Tuning a nanobody against a phage head-tail adapter protein

The target is a phage head-tail adapter protein, or possibly one domain of it. The site lies mainly on its strands and adjoining loops.

Target sequence: MALKAYRETLNDGFLQYGYKKTERSEEGKRIGEKFHEEGKLAYKVMSLRDSDYKVVGVLTTGLDVKVKTLYPPSFRKINKNKLKVLIDGIEYDVIKADHDSNKQYLFFYLQQAVKSRE

Starting nanobody: QVQLQESGGGLVQAGGSLRLSCAASGSTFSDYTMGWYRQAPGKQRELVAVISDTSPMYADSVKGRFTISRDNAKNTVYLQMDSLRPEDTAVYYCNAKNRYNLLESYWGQGTQVTVSS

Predicted starting complex, target first:
């Protein structure tokens, strides 16, 4: 008898979460920004519902995608200010990071970062 | 519409190697993150590896043994599988997911990999 799969299918890929930090040359000249990863998580893309737009509408004008991950224990200590998520090389701002009542799952409400000014 | 065709599966002894290929047609290949998934009988399909442009990521169970790569000029993604184990026995599926719309994805029909002890 093969073991049956159940609802825990976070199979859409891997995301990285972390922060963007300024990079400087040895001479101190600003040469860009670099993503500094705090962690990696397998995720599942969630269907957006009208209620999701209401949750984030007060905080921003756009919600591009919602993803579900397992809740890593280290996330309790993460500073959510300016938190970024990288999926498939695409950078997202975290509008909201939420969890279920038992902290089994983490939900990221994401807006794709707008193109930077040159 | 993207169509995906896997090849390179087969029977191999433990410790051996195989190289899977997946040819894509029908759309702009560079817009897609390519991936390999596998499904053993009675098990859930699991993610093995993904590659967007040049940044591969791997499931822990295959790190150091499998290598994903892509050739955008040939619209092809590869999975080099080394140090194969009987636990790697599964149908391997190619996947293409739109980098700009994570709900848009496509699957191949799969290729069987069997690793004998």
């Amino acid at each position: 008898m093969a073991l049956k799969a159940y609802r825990e299918t976070l199979n859409d890929g891997f995301l990285q979460y972390g922060y963007k930090k300024t990079e400087r040359s040895e001479e101190g000249k600003r040469i860009g920004e670099k993503f500094h990863e705090e962690g990696k998580l397998a995720y599942k893309v969630m269907s957006l519902r009208d209620s999701d737009y209401k949750v984030v509408g007060v905080l921003t004008t756009g919600l591009d995608v919602k993803v579900k991950t397992l809740y890593p224990p280290s996330f309790r200590k993460i500073n959510k200010n300016k938190l970024k998520v990288l999926i498939d090389g695409i950078e997202y701002d975290v509008i909201k990071a939420d969890h279920d009542s038992n902290k089994q799952y983490l939900f990221f409400y994401l807006q794709q970062a707008v193109k930077s000014r040159e | 519409q993207v169509q995906l065709q896997e090849s390179g599966g087969g029977l191999v002894q433990a410790g051996g190697s195989l190289r899977l290929s997946c040819a894509a047609s029908g759309s702009t290949f560079s817009d897609y993150t390519m991936g390999w998934y596998r499904q053993a009988p009675g098990k859930q399909r699991e993610l093995v590896a993904v590659i967007s442009d040049t940044s591969p990521m791997y499931a822990d169970s295959v790190k150091g043994r499998f290598t994903i790569s892509r050739d955008n000029a040939k619209n092809t993604v590869y999975l080099q599988m080394d140090s194969l184990r009987p636990e790697d026995t599964a149908v391997y599926y190619c996947n293409a997911k739109n980098r700009y719309n994570l709900l848009e994805s496509y699957w191949g029909q799969g290729t069987q990999v069997t690793v004998s002890s």

Residues are numbered sequentially along each chain, not by an antibody scheme. Every structure and every effect on binding here comes from computation rather than experiment. Each mutant is built on and compared with the working design, the best so far.

Problem: What does S30->D, in the nanobody's CDR1, do to predicted binding?

Solution: It is predicted to be neutral. Neither serine nor aspartate keeps a contact with the target, so the added charge has no evident partner. The starting nanobody remains the working design.

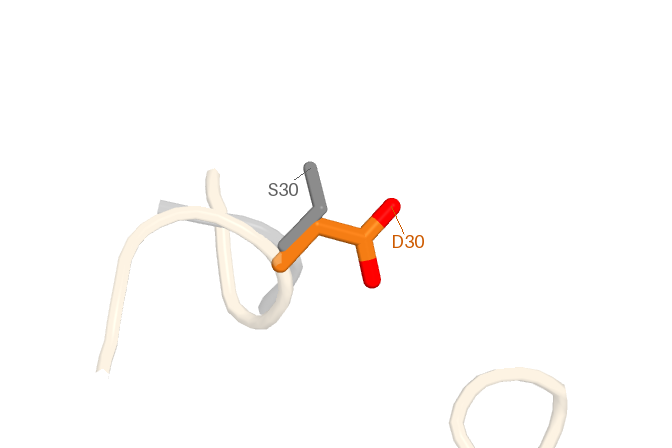
S30->D is shown with the old side chain gray and the new one orange, and no target residue (blue in close-ups) is near enough to draw. In every panel, a dashed line is a polar contact in that particular model; the description keeps to bonds found in a majority of the models.

Problem: What follows from removing a CDR2 hydroxyl with S52->A?

Solution: Predicted binding is unchanged, and the mutant is set aside. Alanine rests against target D88 just as serine does, which suggests that this contact needs no hydroxyl.

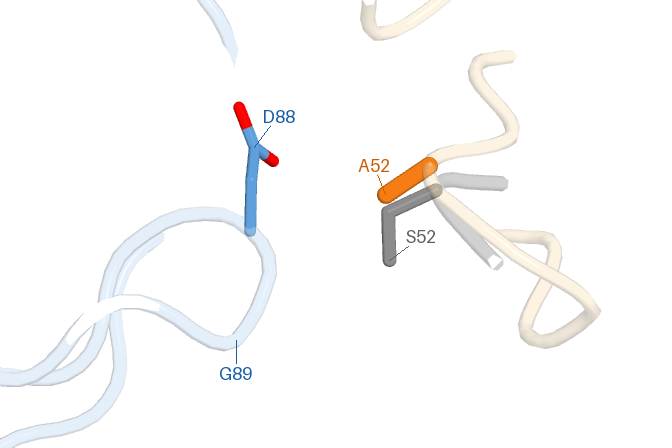
S52->A is shown with target D88 and G89.

Problem: How do S52->A, S55->N and Y58->M fare together in CDR2?

Solution: Predicted binding is improved, and all three enter the working design. Binder position 52 still meets target D88, position 55 has no lasting contact, and position 58 only grazes target F14 before and after. These contacts do not explain the gain, and no single change can take the credit.

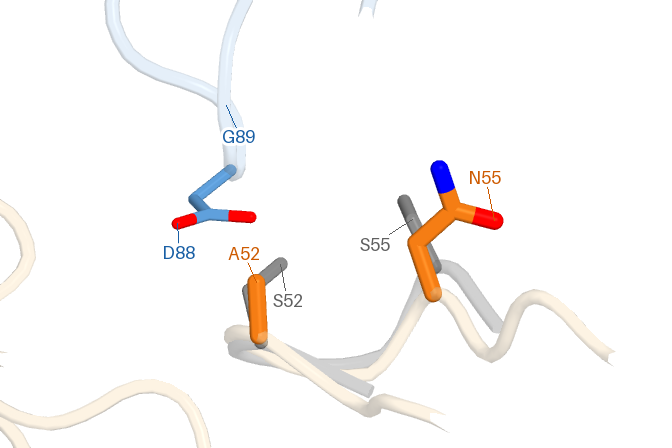
S52->A and S55->N are shown with target D88 and G89.

Problem: Does trimming CDR2 with A59->G matter?

Solution: The change is predicted to be neutral and is not kept. Both residues only brush target F14. Binder L47 picks up a contact with target N11, without a net benefit.

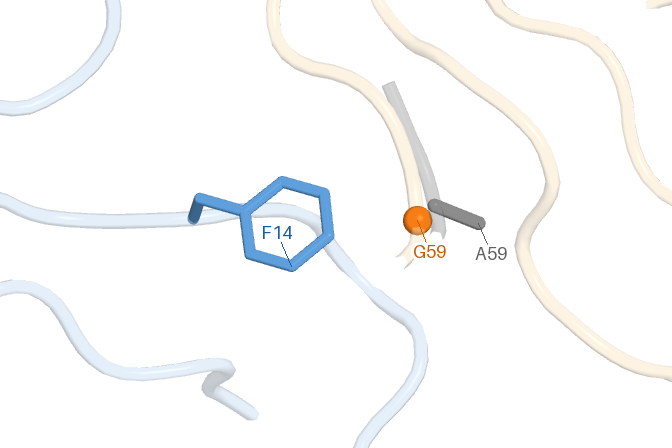
A59->G is shown beside target F14.

Problem: What if A52->G removes that CDR2 side chain altogether?

Solution: Computed binding holds level, so alanine stays. Glycine nearly loses touch with target D88, and the pose shifts. Binder D31 gains a salt bridge to target R117, while the backbones of binder D53 and T54 hydrogen-bond to target D88, perhaps offsetting the lost packing.

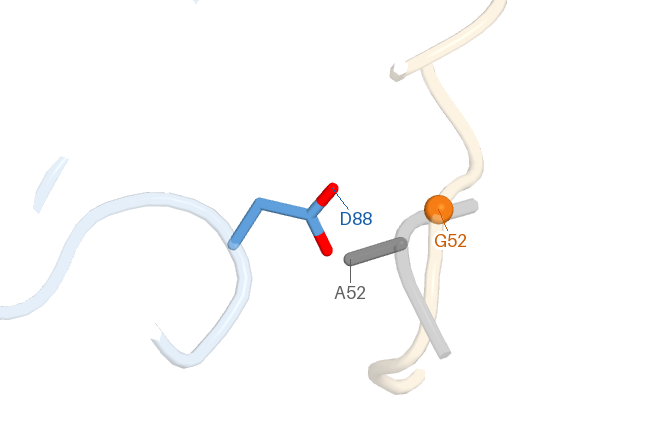
A52->G is shown beside target D88.

Problem: What comes of an aromatic in each CDR, through T33->W, M58->F and K97->Y?

Solution: The predicted loss is large, and the mutant is dropped. In the working design, binder T33 hydrogen-bonds to target D88, binder K97 bonds to the backbone of target D12, and binder M58 skims target F14. The mutant cannot be placed reliably. Rings may crowd the two polar contacts, but the three effects cannot be separated.

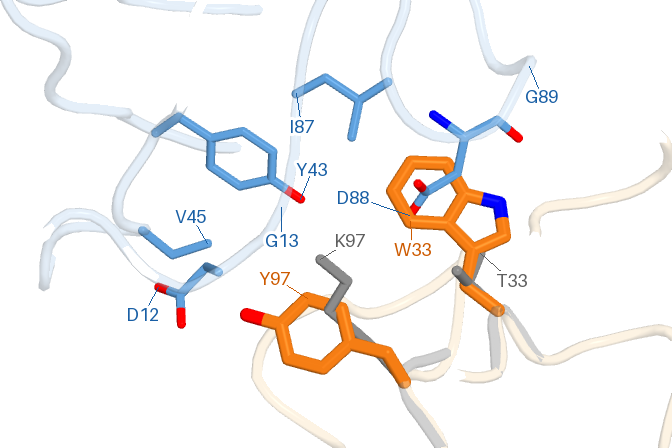
T33->W and K97->Y are laid onto the earlier pose with target D12, G13, Y43, V45, I87, D88 and G89.

Problem: How does K97->W in CDR3 fare alone?

Solution: It is predicted to be strongly deleterious, so lysine stays. No dependable pose emerges. Lysine's slim, flexible chain delivers an amine to the backbone of target D12, in an acidic neighbourhood, and a broad, uncharged indole probably cannot stand in for it.

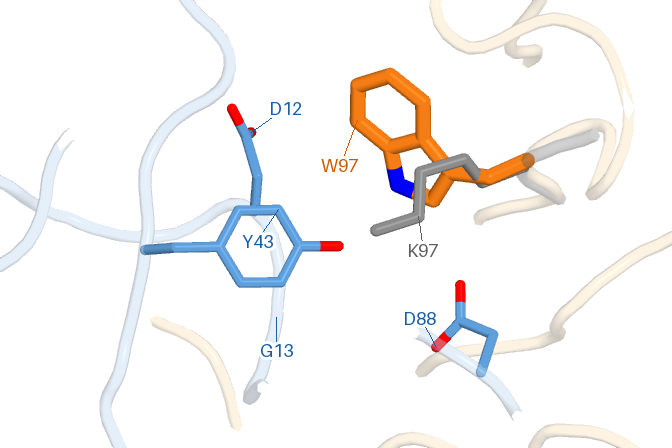
K97->W is laid onto the earlier pose with target D12, G13, Y43 and D88.

Problem: What happens with R99->T and Y100->I in CDR3?

Solution: Computed binding goes down, and neither change is kept. Binder R99 normally hydrogen-bonds to the backbone of target D88, and both original residues lie against target I90. The shorter, branched replacements may fail to reach these partners, though the mutant's placement is uncertain.

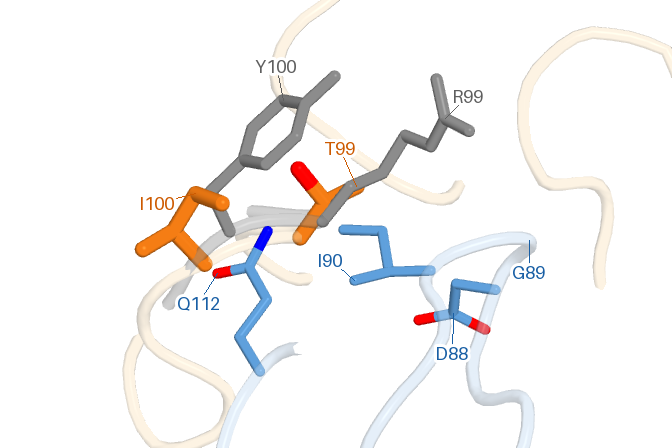
R99->T and Y100->I are shown with target D88, G89, I90 and Q112.

Problem: What is the effect of a negative charge in CDR3, from L102->E?

Solution: Predicted binding is sharply reduced, and leucine is retained. It nestles against target V45 and I87, whereas the mutant has no trustworthy pose. A likely reason is the cost of stripping water from a carboxylate to press it onto a hydrophobic patch.

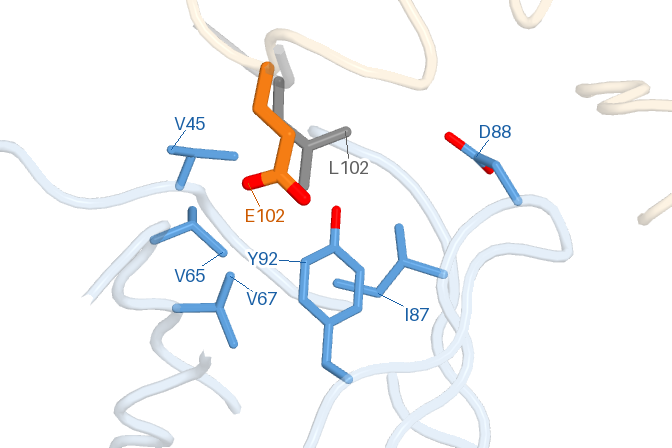
L102->E is laid onto the earlier pose with target V45, V65, V67, I87, D88 and Y92.

Problem: What does V50->T, exchanging a methyl for a hydroxyl in CDR2, bring?

Solution: It brings a predicted gain and joins the working design. The two similarly shaped residues each make only glancing contact with target F14, so the contacts leave the gain unexplained.

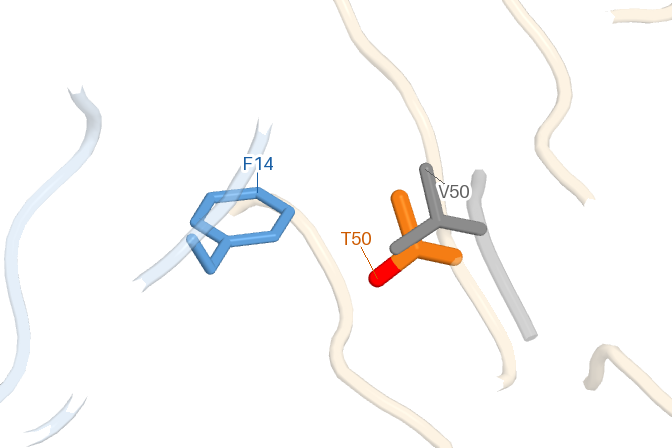
V50->T is shown beside target F14.

Problem: How does N55->F in CDR2 combine with K97->L and L103->G in CDR3?

Solution: Computed binding goes far down, and the mutant, which has no reliable pose, is discarded. Leucine cannot make the hydrogen bonds that binder K97 now offers to target Y43 and the D12 backbone. Glycine removes the side chain that binder L103 sets against target V45. Either loss could matter, and although binder N55 only brushes target Q16, its replacement may contribute too.

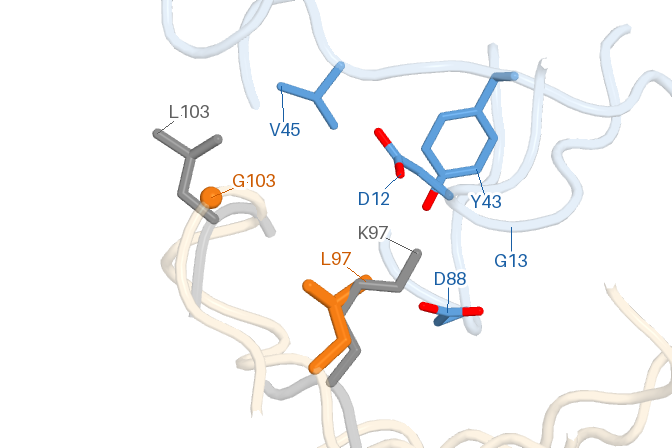
K97->L and L103->G are shown with target D12, G13, Y43, V45 and D88.

Problem: What about A52->N in CDR2 with K97->L and L102->R in CDR3?

Solution: This set is predicted to be highly deleterious and is left behind. Its placement is unclear, so any reason must come from the old contacts. It enlarges the residue beside target D88, removes the amine bonded to target D12 and Y43, and puts a charge where leucine meets target V45 and I87. Any of these might be responsible.

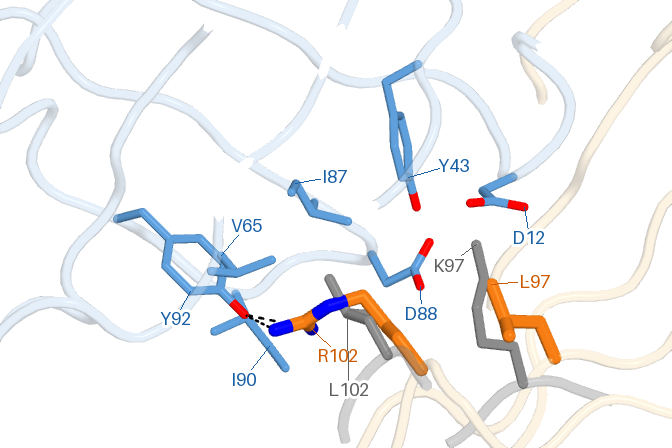
L102->R and K97->L are shown with target D12, Y43, V65, I87, D88, I90 and Y92.

Problem: How does the design respond to T33->R in CDR1?

Solution: Computed binding goes up, and arginine is carried forward. Threonine hydrogen-bonds to target D88, whereas arginine lies against that residue and reaches the backbone of target D12 for its hydrogen bond. A long, positive side chain plausibly suits the space between two aspartates.

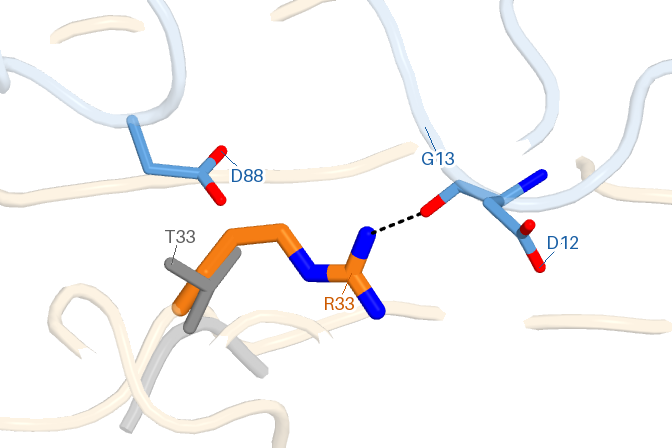
T33->R is shown with target D12, G13 and D88.

Problem: What results from N55->G in CDR2 plus Y100->R in CDR3?

Solution: Predicted binding is about the same, so the working design stands. Binder position 55 loses the hydrogen bond it has by now formed with target Q16, and position 100 keeps only a faint contact with target I90. A new salt bridge from binder K97 to target D12 may compensate.

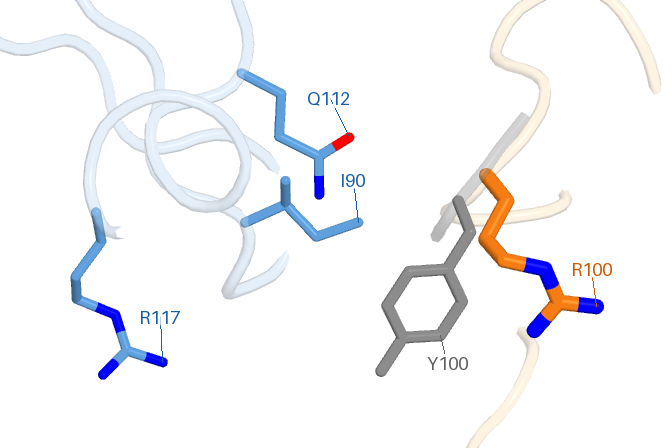
Y100->R is shown with target I90, Q112 and R117.

Problem: What does M57->W do in CDR2?

Solution: It causes a large predicted loss, and methionine stays. Methionine spans target F14, Q16 and K40, while tryptophan meets only F14. Binder L47 also loses its packing with target G13 and F14, as does binder T50 with F14. The rigid ring seems to prop this patch apart, and new bonds from binder R33 to target Y43 and D88 do not make up for it.

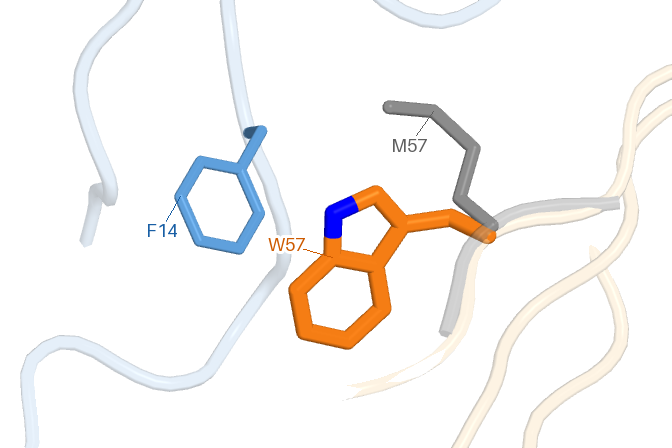
M57->W is shown with target F14, with the old binder laid onto the new pose.

Problem: What if T50->V and M58->Y restore two original CDR2 residues, alongside Y100->F in CDR3?

Solution: The combination is predicted to be neutral and is not adopted. Binder position 50 leans on target F14 either way, position 58 still grazes it, and phenylalanine covers target I90 as tyrosine does. The earlier benefit of threonine may depend on context, or be masked by the other changes.

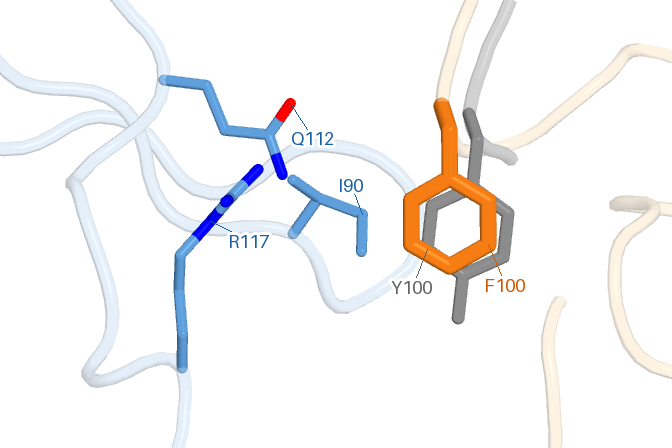
Y100->F is shown with target I90, Q112 and R117.

Problem: How does a hydrophobic residue fare in CDR2 with N55->L?

Solution: Predicted binding is unchanged, and asparagine remains. Its hydrogen bond to target Q16 gives way to a marginal contact, suggesting that this bond is worth little.

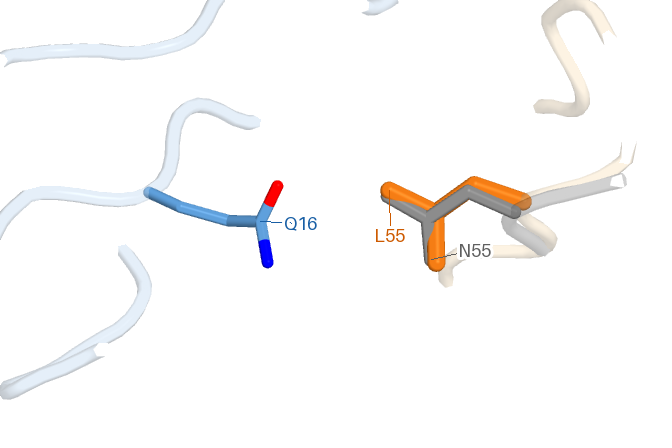
N55->L is shown beside target Q16.

Problem: What follows from T54->D in CDR2 with E104->I in CDR3?

Solution: The pair is predicted to be beneficial, and both changes are kept. Neither position holds a steady contact with the target before or after, so the contacts offer no explanation, and the contribution of each is unknown.

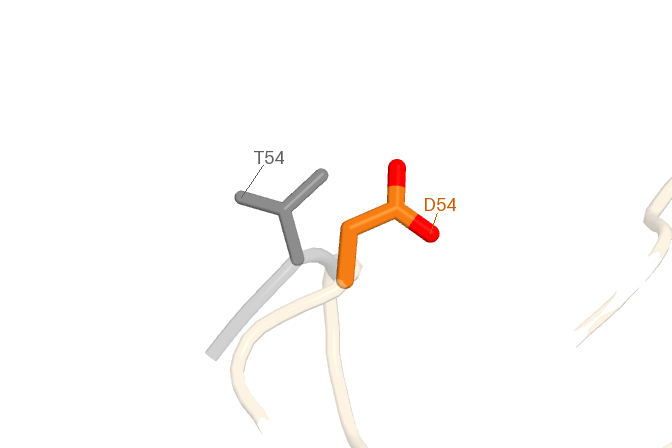
T54->D is shown with no target residue near enough to draw.

This last mutant is the best overall, carrying T33->R, V50->T, S52->A, T54->D, S55->N, Y58->M and E104->I. Its predicted binding is greatly improved over the start, and its interface is modelled with moderate confidence.

Final nanobody: QVQLQESGGGLVQAGGSLRLSCAASGSTFSDYRMGWYRQAPGKQRELVATIADDNPMMADSVKGRFTISRDNAKNTVYLQMDSLRPEDTAVYYCNAKNRYNLLISYWGQGTQVTVSS

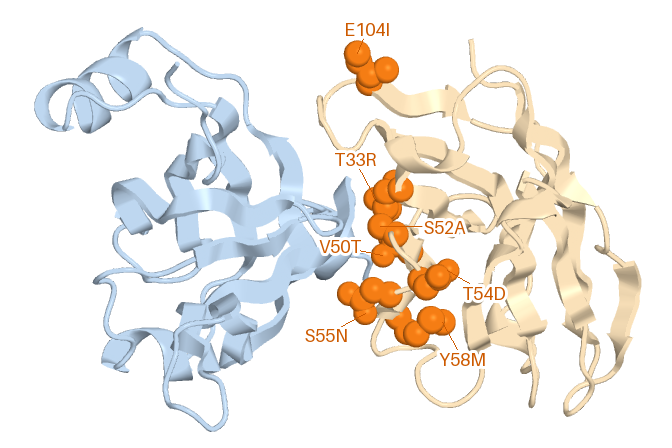
The final complex is shown with the target pale blue, the binder pale orange and side chains that differ from the start as orange spheres.

Around target D12 and D88, the predictions favor long, positive side chains: arginine at binder position 33, lysine at 97 and probably arginine at 99, which is never changed alone. Binder K97 only rests against target D12 in the final model, yet every mutant replacing it shows a large predicted loss. Small residues at binder position 52 fit beside target D88.

Elsewhere, the predictions favor keeping the hydrophobic fit. Binder L102 and L103 cover the patch formed by target V45 and I87, while binder L47, T50 and the flexible M57 gather on target F14. Binder Y100 covers target I90 but appears more tolerant of replacement. The framework, unchanged throughout, adds hydrogen bonds from Y37, R45 and L47 to target N11, and from Q44 to target T9.

On these predictions, the clearest things to avoid in the binder are tryptophan at 57 or 97 and a negative charge at 102. A positive charge at 102 and glycine at 103 are also suspect, though each is seen only alongside other changes.